# Mutating a nanobody against a DUF1795 domain-containing protein

The target is a DUF1795 domain-containing protein, possibly just one domain of it: MNKYLITLLISLASFSVWADNCEQRKLSFGELPFEQSDGLVVIIGPYQFNLPGAPIALVAFDGIMAAYPEKKYVSYQLIPNDSVAAALSQFTTKKLSSADLDRYLYGLYSVESLNEADQALVRAMRSDMQLDCRARLTSFTVGSGVQAIFQEATPTDPEHRILLFANDSTYLISVRGDKEMALNVLQTIALKQQ

The starting binder is a 122-residue nanobody: QVQLVESGGGLVQAGGSLRLSCAASGLTYSPLISGWFRQAPGKEREFVAAILSDGTTFYADSVKGRFTISRDNSKNTQYLQMNSLKPEDTAVYYCAALVLPDGPIYEVDLYWGQGTQVTVSS

Predicted structure:
Amino acid sequence: MNKYLITLLISLASFSVWADNCEQRKLSFGELPFEQSDGLVVIIGPYQFNLPGAPIALVAFDGIMAAYPEKKYVSYQLIPNDSVAAALSQFTTKKLSSADLDRYLYGLYSVESLNEADQALVRAMRSDMQLDCRARLTSFTVGSGVQAIFQEATPTDPEHRILLFANDSTYLISVRGDKEMALNVLQTIALKQQ
Amino acid sequence: QVQLVESGGGLVQAGGSLRLSCAASGLTYSPLISGWFRQAPGKEREFVAAILSDGTTFYADSVKGRFTISRDNSKNTQYLQMNSLKPEDTAVYYCAALVLPDGPIYEVDLYWGQGTQVTVSS
Repeated sequence: MNKYLITLLISLASFSVWADNCEQRKLSFGELPFEQSDGLVVIIGPYQFNLPGAPIALVAFDGIMAAYPEKKYVSYQLIPNDSVAAALSQFTTKKLSSADLDRYLYGLYSVESLNEADQALVRAMRSDMQLDCRARLTSFTVGSGVQAIFQEATPTDPEHRILLFANDSTYLISVRGDKEMALNVLQTIALKQQ
Repeated sequence: QVQLVESGGGLVQAGGSLRLSCAASGLTYSPLISGWFRQAPGKEREFVAAILSDGTTFYADSVKGRFTISRDNSKNTQYLQMNSLKPEDTAVYYCAALVLPDGPIYEVDLYWGQGTQVTVSS
């Protein structure tokens, strides 16, 4: 009978944490000419835009969705941020307005202008919202004079997003389709006519 | 259906220590912020400590160096280690959790525990 004891000493290797806490991509800036199209005019807060072409259906629930062939759509809604700002103020001594919070989150305002606690909060929120280096964001100036944030679709988040800011509100236009479809919507954005 | 339940409160002499626990059930997402607040009789609720999802901590000036907040994500439990307790620390202590759902910032869920009494005798 062969008997031998093999004692294996396994040293604990240091493990690197694989969590990627990459910072937000540097915000890109661009300009688009204003080009009003023949599509139906949509009013959203102080803004208007044109739907691309003729949708096959309009669906109303919390917002409106214009549906197109091949599962494409344009949807639009108000983002209600007052409750977020109120909840966050429980944990800090500085109250951020909902409009300012979104500008910090999407990179229009530098977080370095905030105190240390608010900087940490905004950075944690960016990470949780995947607005870090996983997002591609561009600030467009449309020839109508409107500034918007454009968030590109990804394979795991297939909507292009257009964010418009007014005083205490953020407005969202979501586009499922190719990037050209989303940029064509963005080019039609203007302040609504009175 | 989310519940936060505090434990570990009680009576302790000045200079003593207590460890508070807050167990969460029914959470779908890890909190963005886990925090502790306290309310003494006749006073407004005040901030004590918070820990963010990235591990960053902050403390009220009155507790810095004496209290330590921590979180165990695997147990959905947050802790407040309270050392060098003073009579002024006497209060009902509440845990709180702020949860940020996926996607755009449409809503935020803020949950509160029912509170646990801490009494520090002279």

The site is mostly helical and largely hydrophobic. The starting nanobody covers target residues V84, A87, L88 and F91 on one stretch and A117, A120, L121, A124, M125 and M129 on another, with a hydrogen bond from its S53 to target D128. Numbering runs sequentially along each chain, without an antibody scheme.

Nothing here is measured: both the structures and the effects on binding are computed predictions. Each candidate is built on the best design so far, the template, and compared with it.

## S to T at position 53, L to F at position 110

Is this candidate predicted to bind less well than the template?

Result: Yes, less well.

In the template, S53 in CDR2 hydrogen-bonds to target D128, and L110 in CDR3 rests on target A87 and F91. Both replacements add bulk and might crowd these spots, but the candidate has no reliable pose in which to check.

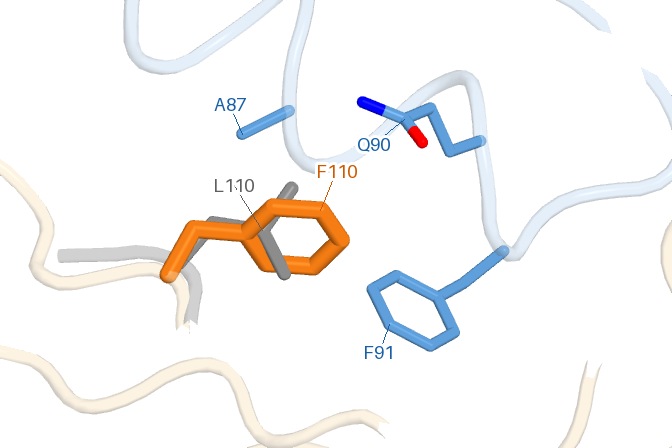
L to F at position 110 near target A87, Q90 and F91, with the old side chain gray, the new one orange and target residues blue. Throughout, dashed lines are the polar contacts of just the one model drawn; the text goes by what most predictions agree on, which may be fewer bonds.

## L to G at position 32, Y to N at position 106

Would these mutations improve the binder?

Result: Probably not; the prediction is far worse.

L32 in CDR1 covers target A124, M125 and D128, while Y106 in CDR3 lies against target I79 and L172. The new pose is too uncertain to read, but stripping hydrophobic surface from two loops at once is a plausible cause.

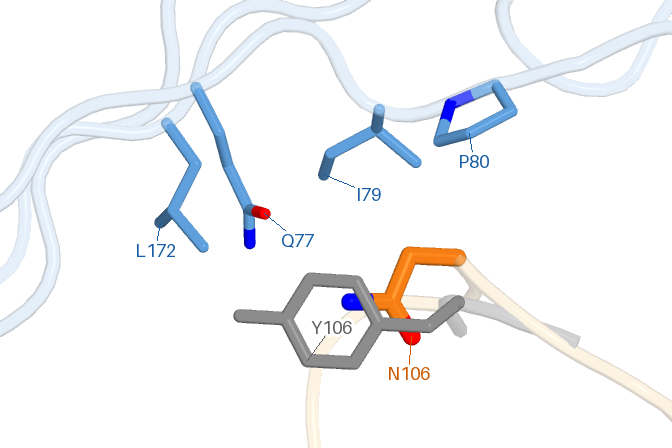
Y to N at position 106, with target Q77, I79, P80 and L172.

## Y to L at position 29, P to L at position 101

True or false: this pair weakens predicted binding.

Result: False; it strengthens it, and this candidate becomes the template.

Neither position, in CDR1 and CDR3 respectively, touches the target consistently before or after. Instead, other CDR3 residues gain contacts: L100 with target D128, I105 with target L172 and Y106 with target V84. Removing a rigid proline may let the loop settle differently, though the two mutations cannot be separated.

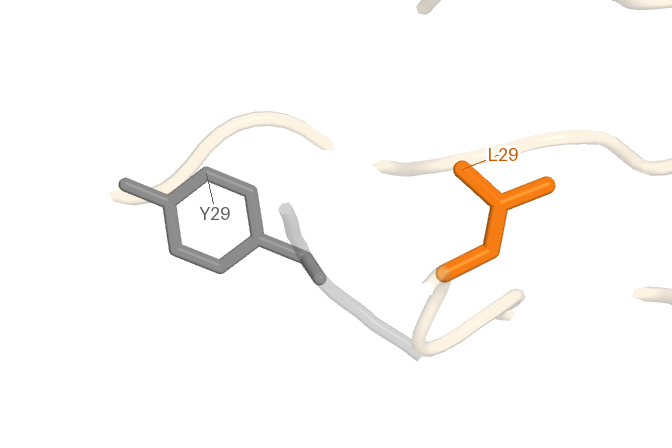
Y to L at position 29, with the old binder laid onto the new pose and no target residue close enough to draw.

## L to F at position 32, Y to T at position 106

Would you call this a stronger or weaker binder?

Result: Neither; it is predicted to be comparable, so the template stays.

Binder Y106 now sits against target V84, L105, M125 and M129 and hydrogen-bonds to target D102. Threonine keeps only V84 and M129. Meanwhile, the larger F32 adds target L121 to leucine's contacts, so a gain in one loop may offset a loss in the other.

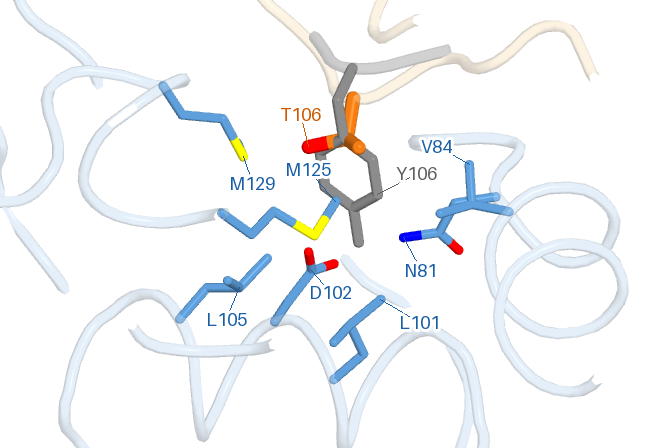
Y to T at position 106, with target V84, D102, L105, M125 and M129.

## L to M at position 32, I to A at position 33

Would you expect these mutations to loosen the binder's hold?

Result: Yes, the modelled hold loosens.

Both CDR1 residues remain hydrophobic but cover less. M32 loses target A124, and the short A33 keeps target F91 but no longer reaches L121. Binder I105 also leaves target L172. Thinner packing probably accounts for the decline.

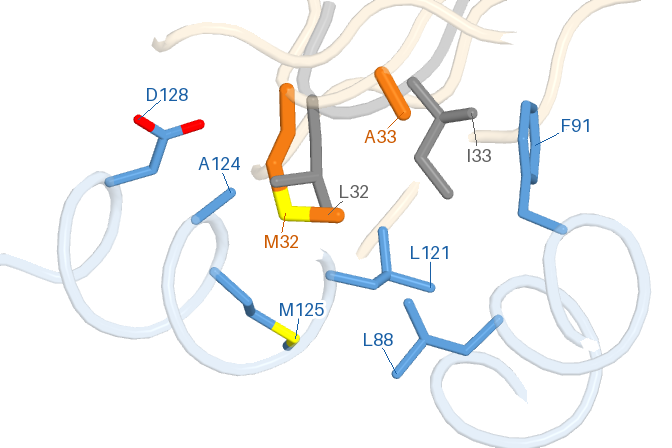
L to M at position 32 and I to A at position 33, with target F91, L121, A124, M125 and D128.

## L to F at position 100, Y to G at position 106

Suppose a colleague thinks this candidate binds more poorly. Does the prediction agree?

Result: Yes, and by a wide margin.

In CDR3, F100 trades leucine's contact with target D128 for M129. Glycine at 106 only grazes target V84, giving up tyrosine's other packing and its hydrogen bond to target D102. That emptied space is the likelier culprit.

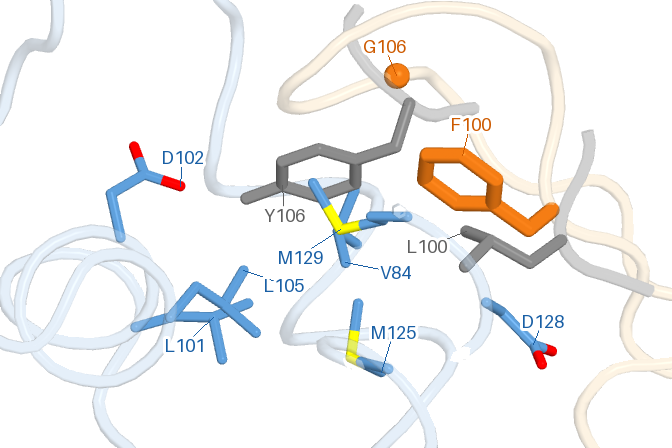
Y to G at position 106 and L to F at position 100, with target V84, D102, M125, D128 and M129.

## L to K at position 32, L to F at position 110

Is this variant predicted to bind less well than the template?

Result: Yes, much less well.

Lysine might pair with target D128, but it also brings a charge to leucine's hydrophobic spot on target A124 and M125. F110 again enlarges the side chain facing target A87 and F91. With no dependable pose, either could be responsible.

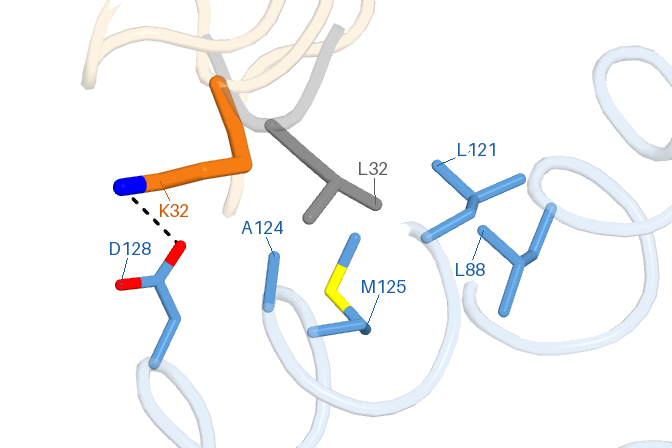
L to K at position 32, with target L121, A124, M125 and D128.

## D to N at position 54, L to I at position 100, I to L at position 105

Would this trio make the binder better?

Result: Probably not; predicted binding looks unchanged, and the template stays.

These are conservative swaps. N54 in CDR2 brushes target A120 and A124, where aspartate had no lasting contact. I100 moves from target D128 to M129, and binder L105 meets the same target Q77, I79 and L172 as isoleucine.

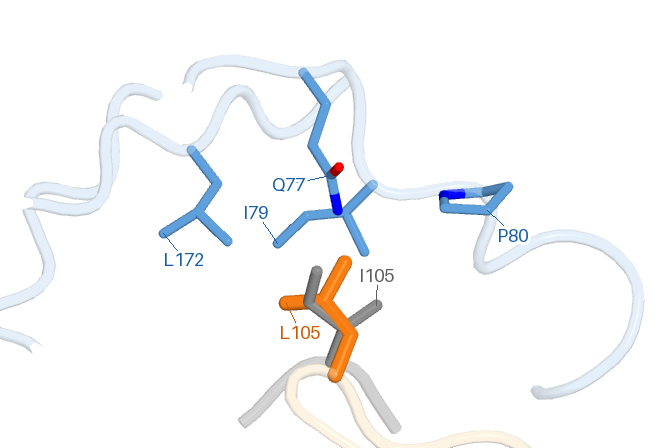
I to L at position 105, with target Q77, I79, P80 and L172.

## L to Y at position 98, I to V at position 105

True or false: these mutations weaken predicted binding.

Result: True, and sharply.

L98 in CDR3 nestles against target A87, L88 and F91, where a large ring with a polar tip may fit poorly. Valine shortens the side chain facing target Q77, I79 and L172. No trustworthy pose emerges to confirm either effect.

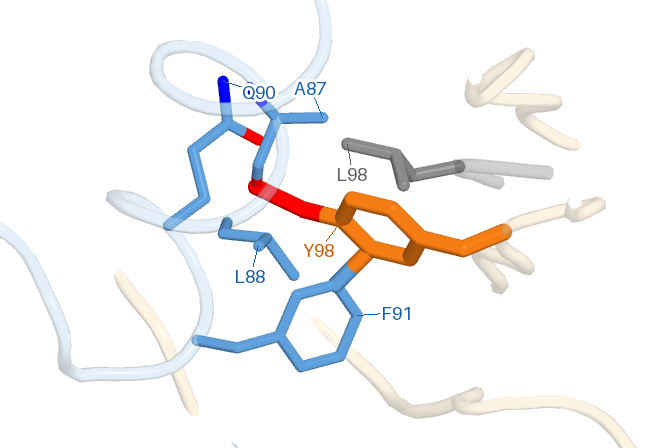
L to Y at position 98, with target A87, L88, Q90 and F91.

## I to V at position 33, V to I at position 108

Does this pair give a stronger or weaker binder?

Result: Weaker, in the prediction.

The mutated residues' contacts don't explain it. V33 still touches target F91 and L121, and I108 in CDR3 adds target A87 to V84. Elsewhere, however, binder S53 loses its hydrogen bond to target D128, which may matter more.

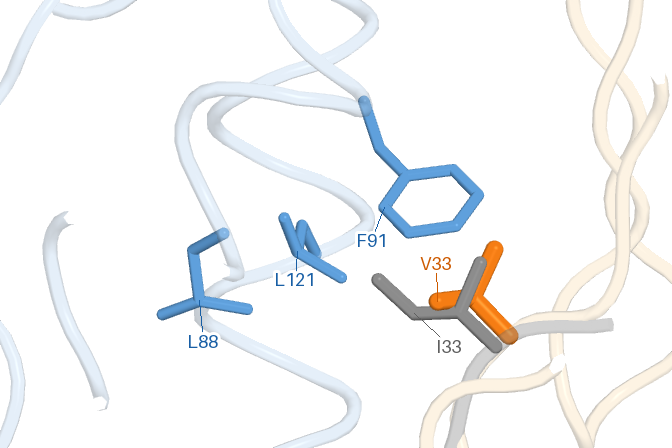
I to V at position 33, with target L88, F91 and L121.

## L to V at position 32, S to G at position 53, Y to G at position 106

Would you expect these mutations to loosen the hold?

Result: Yes, the computed hold is far looser.

All three side chains shrink. V32 loses target A124, G53 has no hydroxyl to offer target D128, and G106 keeps only a faint touch on target V84. The pose shifts, plausibly because all three CDRs lose support together.

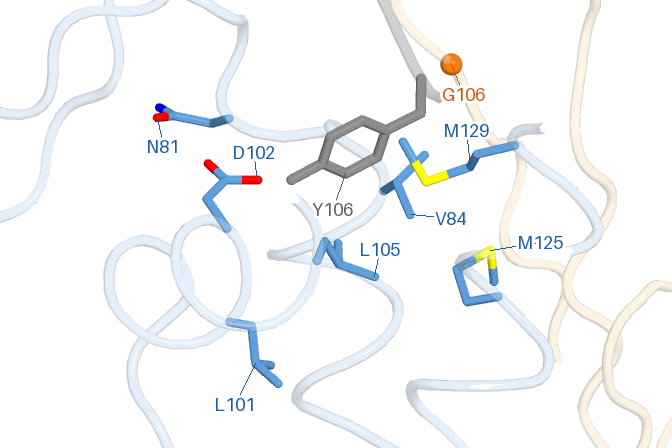
Y to G at position 106, with target V84, D102, L105, M125 and M129.

## F to H at position 58, D to N at position 102, L to H at position 110

Would a colleague be right to expect poorer binding here?

Result: Yes, the prediction is much poorer.

F58 in CDR2 lies on target A117 and A120. In a shifted pose, histidine keeps A117, reaches T93 and L121, and hydrogen-bonds to the F91 backbone. Binder position 102 stays out of steady contact. H110 loses target F91, binder L32 leaves target A124 and M125, and binder Y106 loses its bond to target D102. The gains apparently cannot repay those losses.

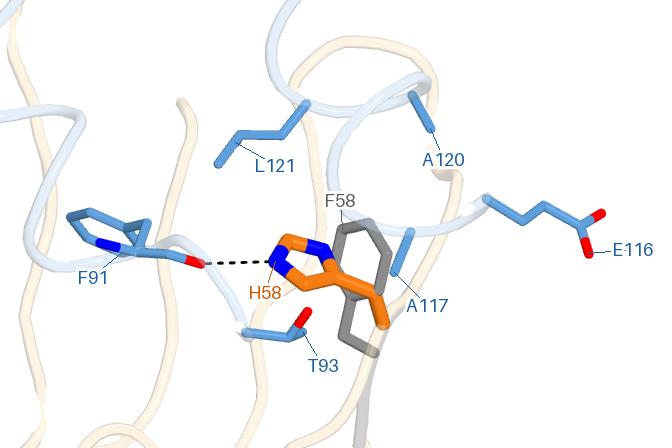
F to H at position 58, with target F91, T93, A117, A120 and L121.

## I to L at position 105, E to D at position 107

Is this candidate predicted to bind less well than the template?

Result: No, about as well, so the template stays.

Binder L105 keeps target Q77 and I79 and exchanges L172 for P80. Next along in CDR3, D107 hydrogen-bonds to target S83, where glutamate only skimmed V84. Binder Y106 loses target M125, and the small changes seem to cancel.

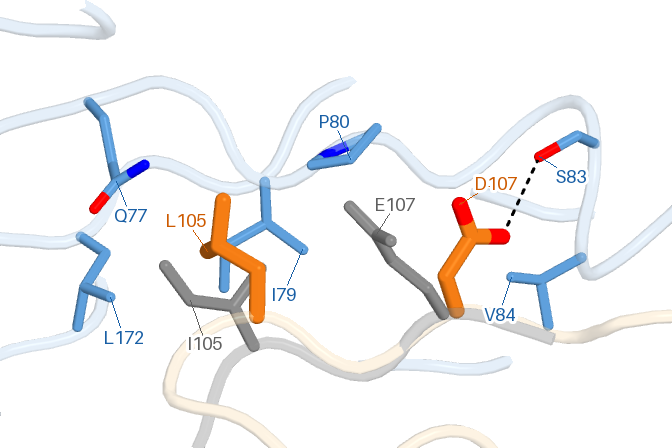
I to L at position 105 and E to D at position 107, with target Q77, I79, P80, S83, V84 and L172.

## S to L at position 30, F to L at position 58

Would these mutations improve the binder?

Result: Probably, yes; predicted binding improves, and both enter the template.

The contacts offer no explanation. Position 30 in CDR1 makes no stable contact with either side chain, and L58 keeps target A117 while giving up A120. An aromatic ring appears dispensable at 58.

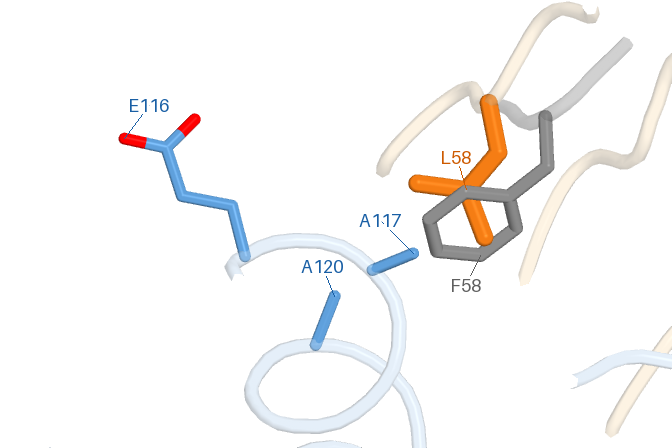
F to L at position 58, with target E116, A117 and A120.

## S to M at position 53, Y to H at position 106

True or false: this pair weakens predicted binding.

Result: True, by a lot.

M53 leans on target D128 but cannot replace serine's hydrogen bond. H106 keeps the bond to target D102, still touches M129 and meets the target's own Y106, yet loses N81, V84, L105 and M125. Keeping that one bond is apparently not enough.

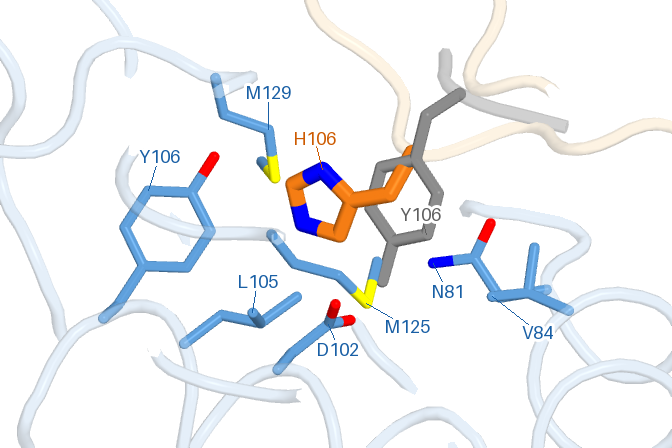
Y to H at position 106, with target V84, D102, L105, Y106, M125 and M129.

## G to P at position 103, I to T at position 105, Y to R at position 106

Would you call this CDR3 variant a stronger or weaker binder?

Result: Stronger, as modelled; it becomes the template.

Arginine combines a long hydrocarbon stem with a positive tip. R106 retains tyrosine's packing on target V84, M125 and M129, forms a salt bridge with target D102 and hydrogen-bonds to target S98. P103 gains a contact with target M129 that glycine lacked and may stiffen the loop. T105 only brushes target Q77, I79 and L172, where isoleucine sat against Q77 and P80. The salt bridge is an appealing explanation, but no mutation is tested alone.

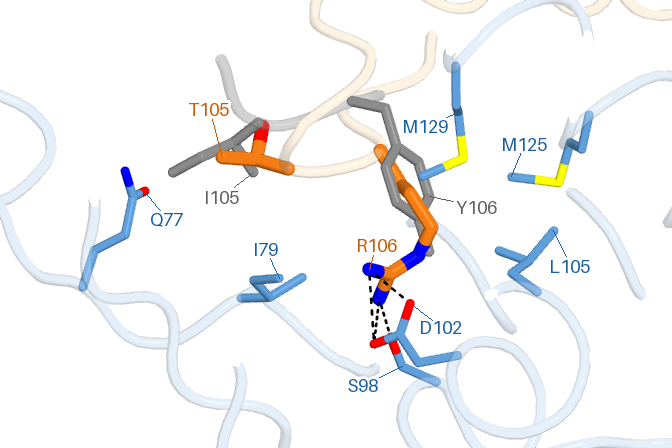
Y to R at position 106 and I to T at position 105, with target Q77, I79, S98, D102, M125 and M129.

## I to V at position 33, L to I at position 98

Would you expect these mutations to loosen the hold?

Result: No, the predicted hold tightens, and both join the template.

By now L98 touches only target F91, and isoleucine restores A87 and L88. V33 keeps target F91 but drops L121. Elsewhere, binder A50 gains target F91 as L110 leaves it, and R106 hydrogen-bonds to the target's P80 backbone. V33 also appeared in a weaker candidate, so the gain may come from I98 or from the pairing.

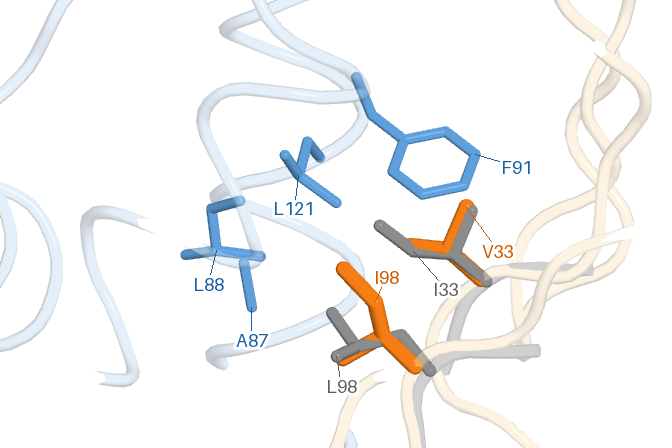
L to I at position 98 and I to V at position 33, with target A87, L88, F91 and L121.

## S to N at position 53, I to F at position 98

A colleague suspects this candidate binds more poorly. Does the prediction agree?

Result: Yes, it does.

Both residues actually gain contacts. N53 keeps the hydrogen bond to target D128 and adds one to the A124 backbone, while F98 adds target V84 to isoleucine's partners. Binder R106 loses its bond to the target's P80 backbone. Larger side chains may strain the fit, but the contacts don't settle it.

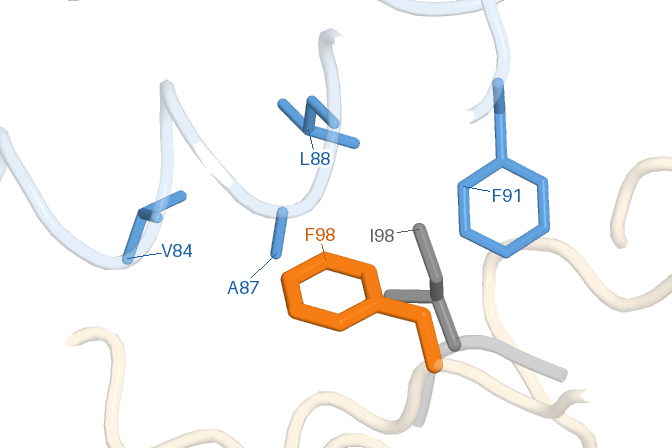
I to F at position 98, with target V84, A87, L88 and F91.

## The final design

The best design is the template completed by I to V at position 33 and L to I at position 98: QVQLVESGGGLVQAGGSLRLSCAASGLTLLPLVSGWFRQAPGKEREFVAAILSDGTTLYADSVKGRFTISRDNSKNTQYLQMNSLKPEDTAVYYCAAIVLLDPPTREVDLYWGQGTQVTVSS

It also carries L29, L30, L58, L101, P103, T105 and R106. It is predicted to bind far better than the starting nanobody, with a confidently modelled interface.

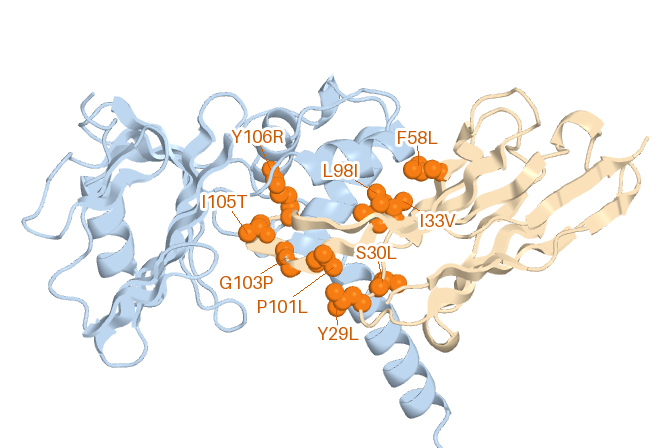
The final complex, with the target pale blue, the binder pale orange and side chains that differ from the start as orange spheres.

## What this target wants

The predictions favor close hydrophobic packing on two helical patches. Binder V33, F37, F47, A50 and I98 surround target F91, with L110 nearby on target A87 and Q90. Binder L32 and L52 cover target L121 and A124, with L58 on target A117. Medium aliphatic side chains look best at 98 and 110, where every candidate with a ring fares worse. Position 32 appears to need a sizeable hydrophobic residue such as leucine or phenylalanine.

The target's acidic residues supply the polar anchors. The predictions favor serine at binder position 53 for target D128, and at 106 a long side chain that packs on target V84, M125 and M129 while reaching D102. Arginine does this in the best design, alongside P103. Position 105 looks more forgiving.

Avoid glycine at 32 or 106, lysine at 32 and replacing S53, remembering that these mutations were only ever tried alongside others. Extra contacts alone do not ensure a better prediction, and loop positions away from the target are worth exploring too.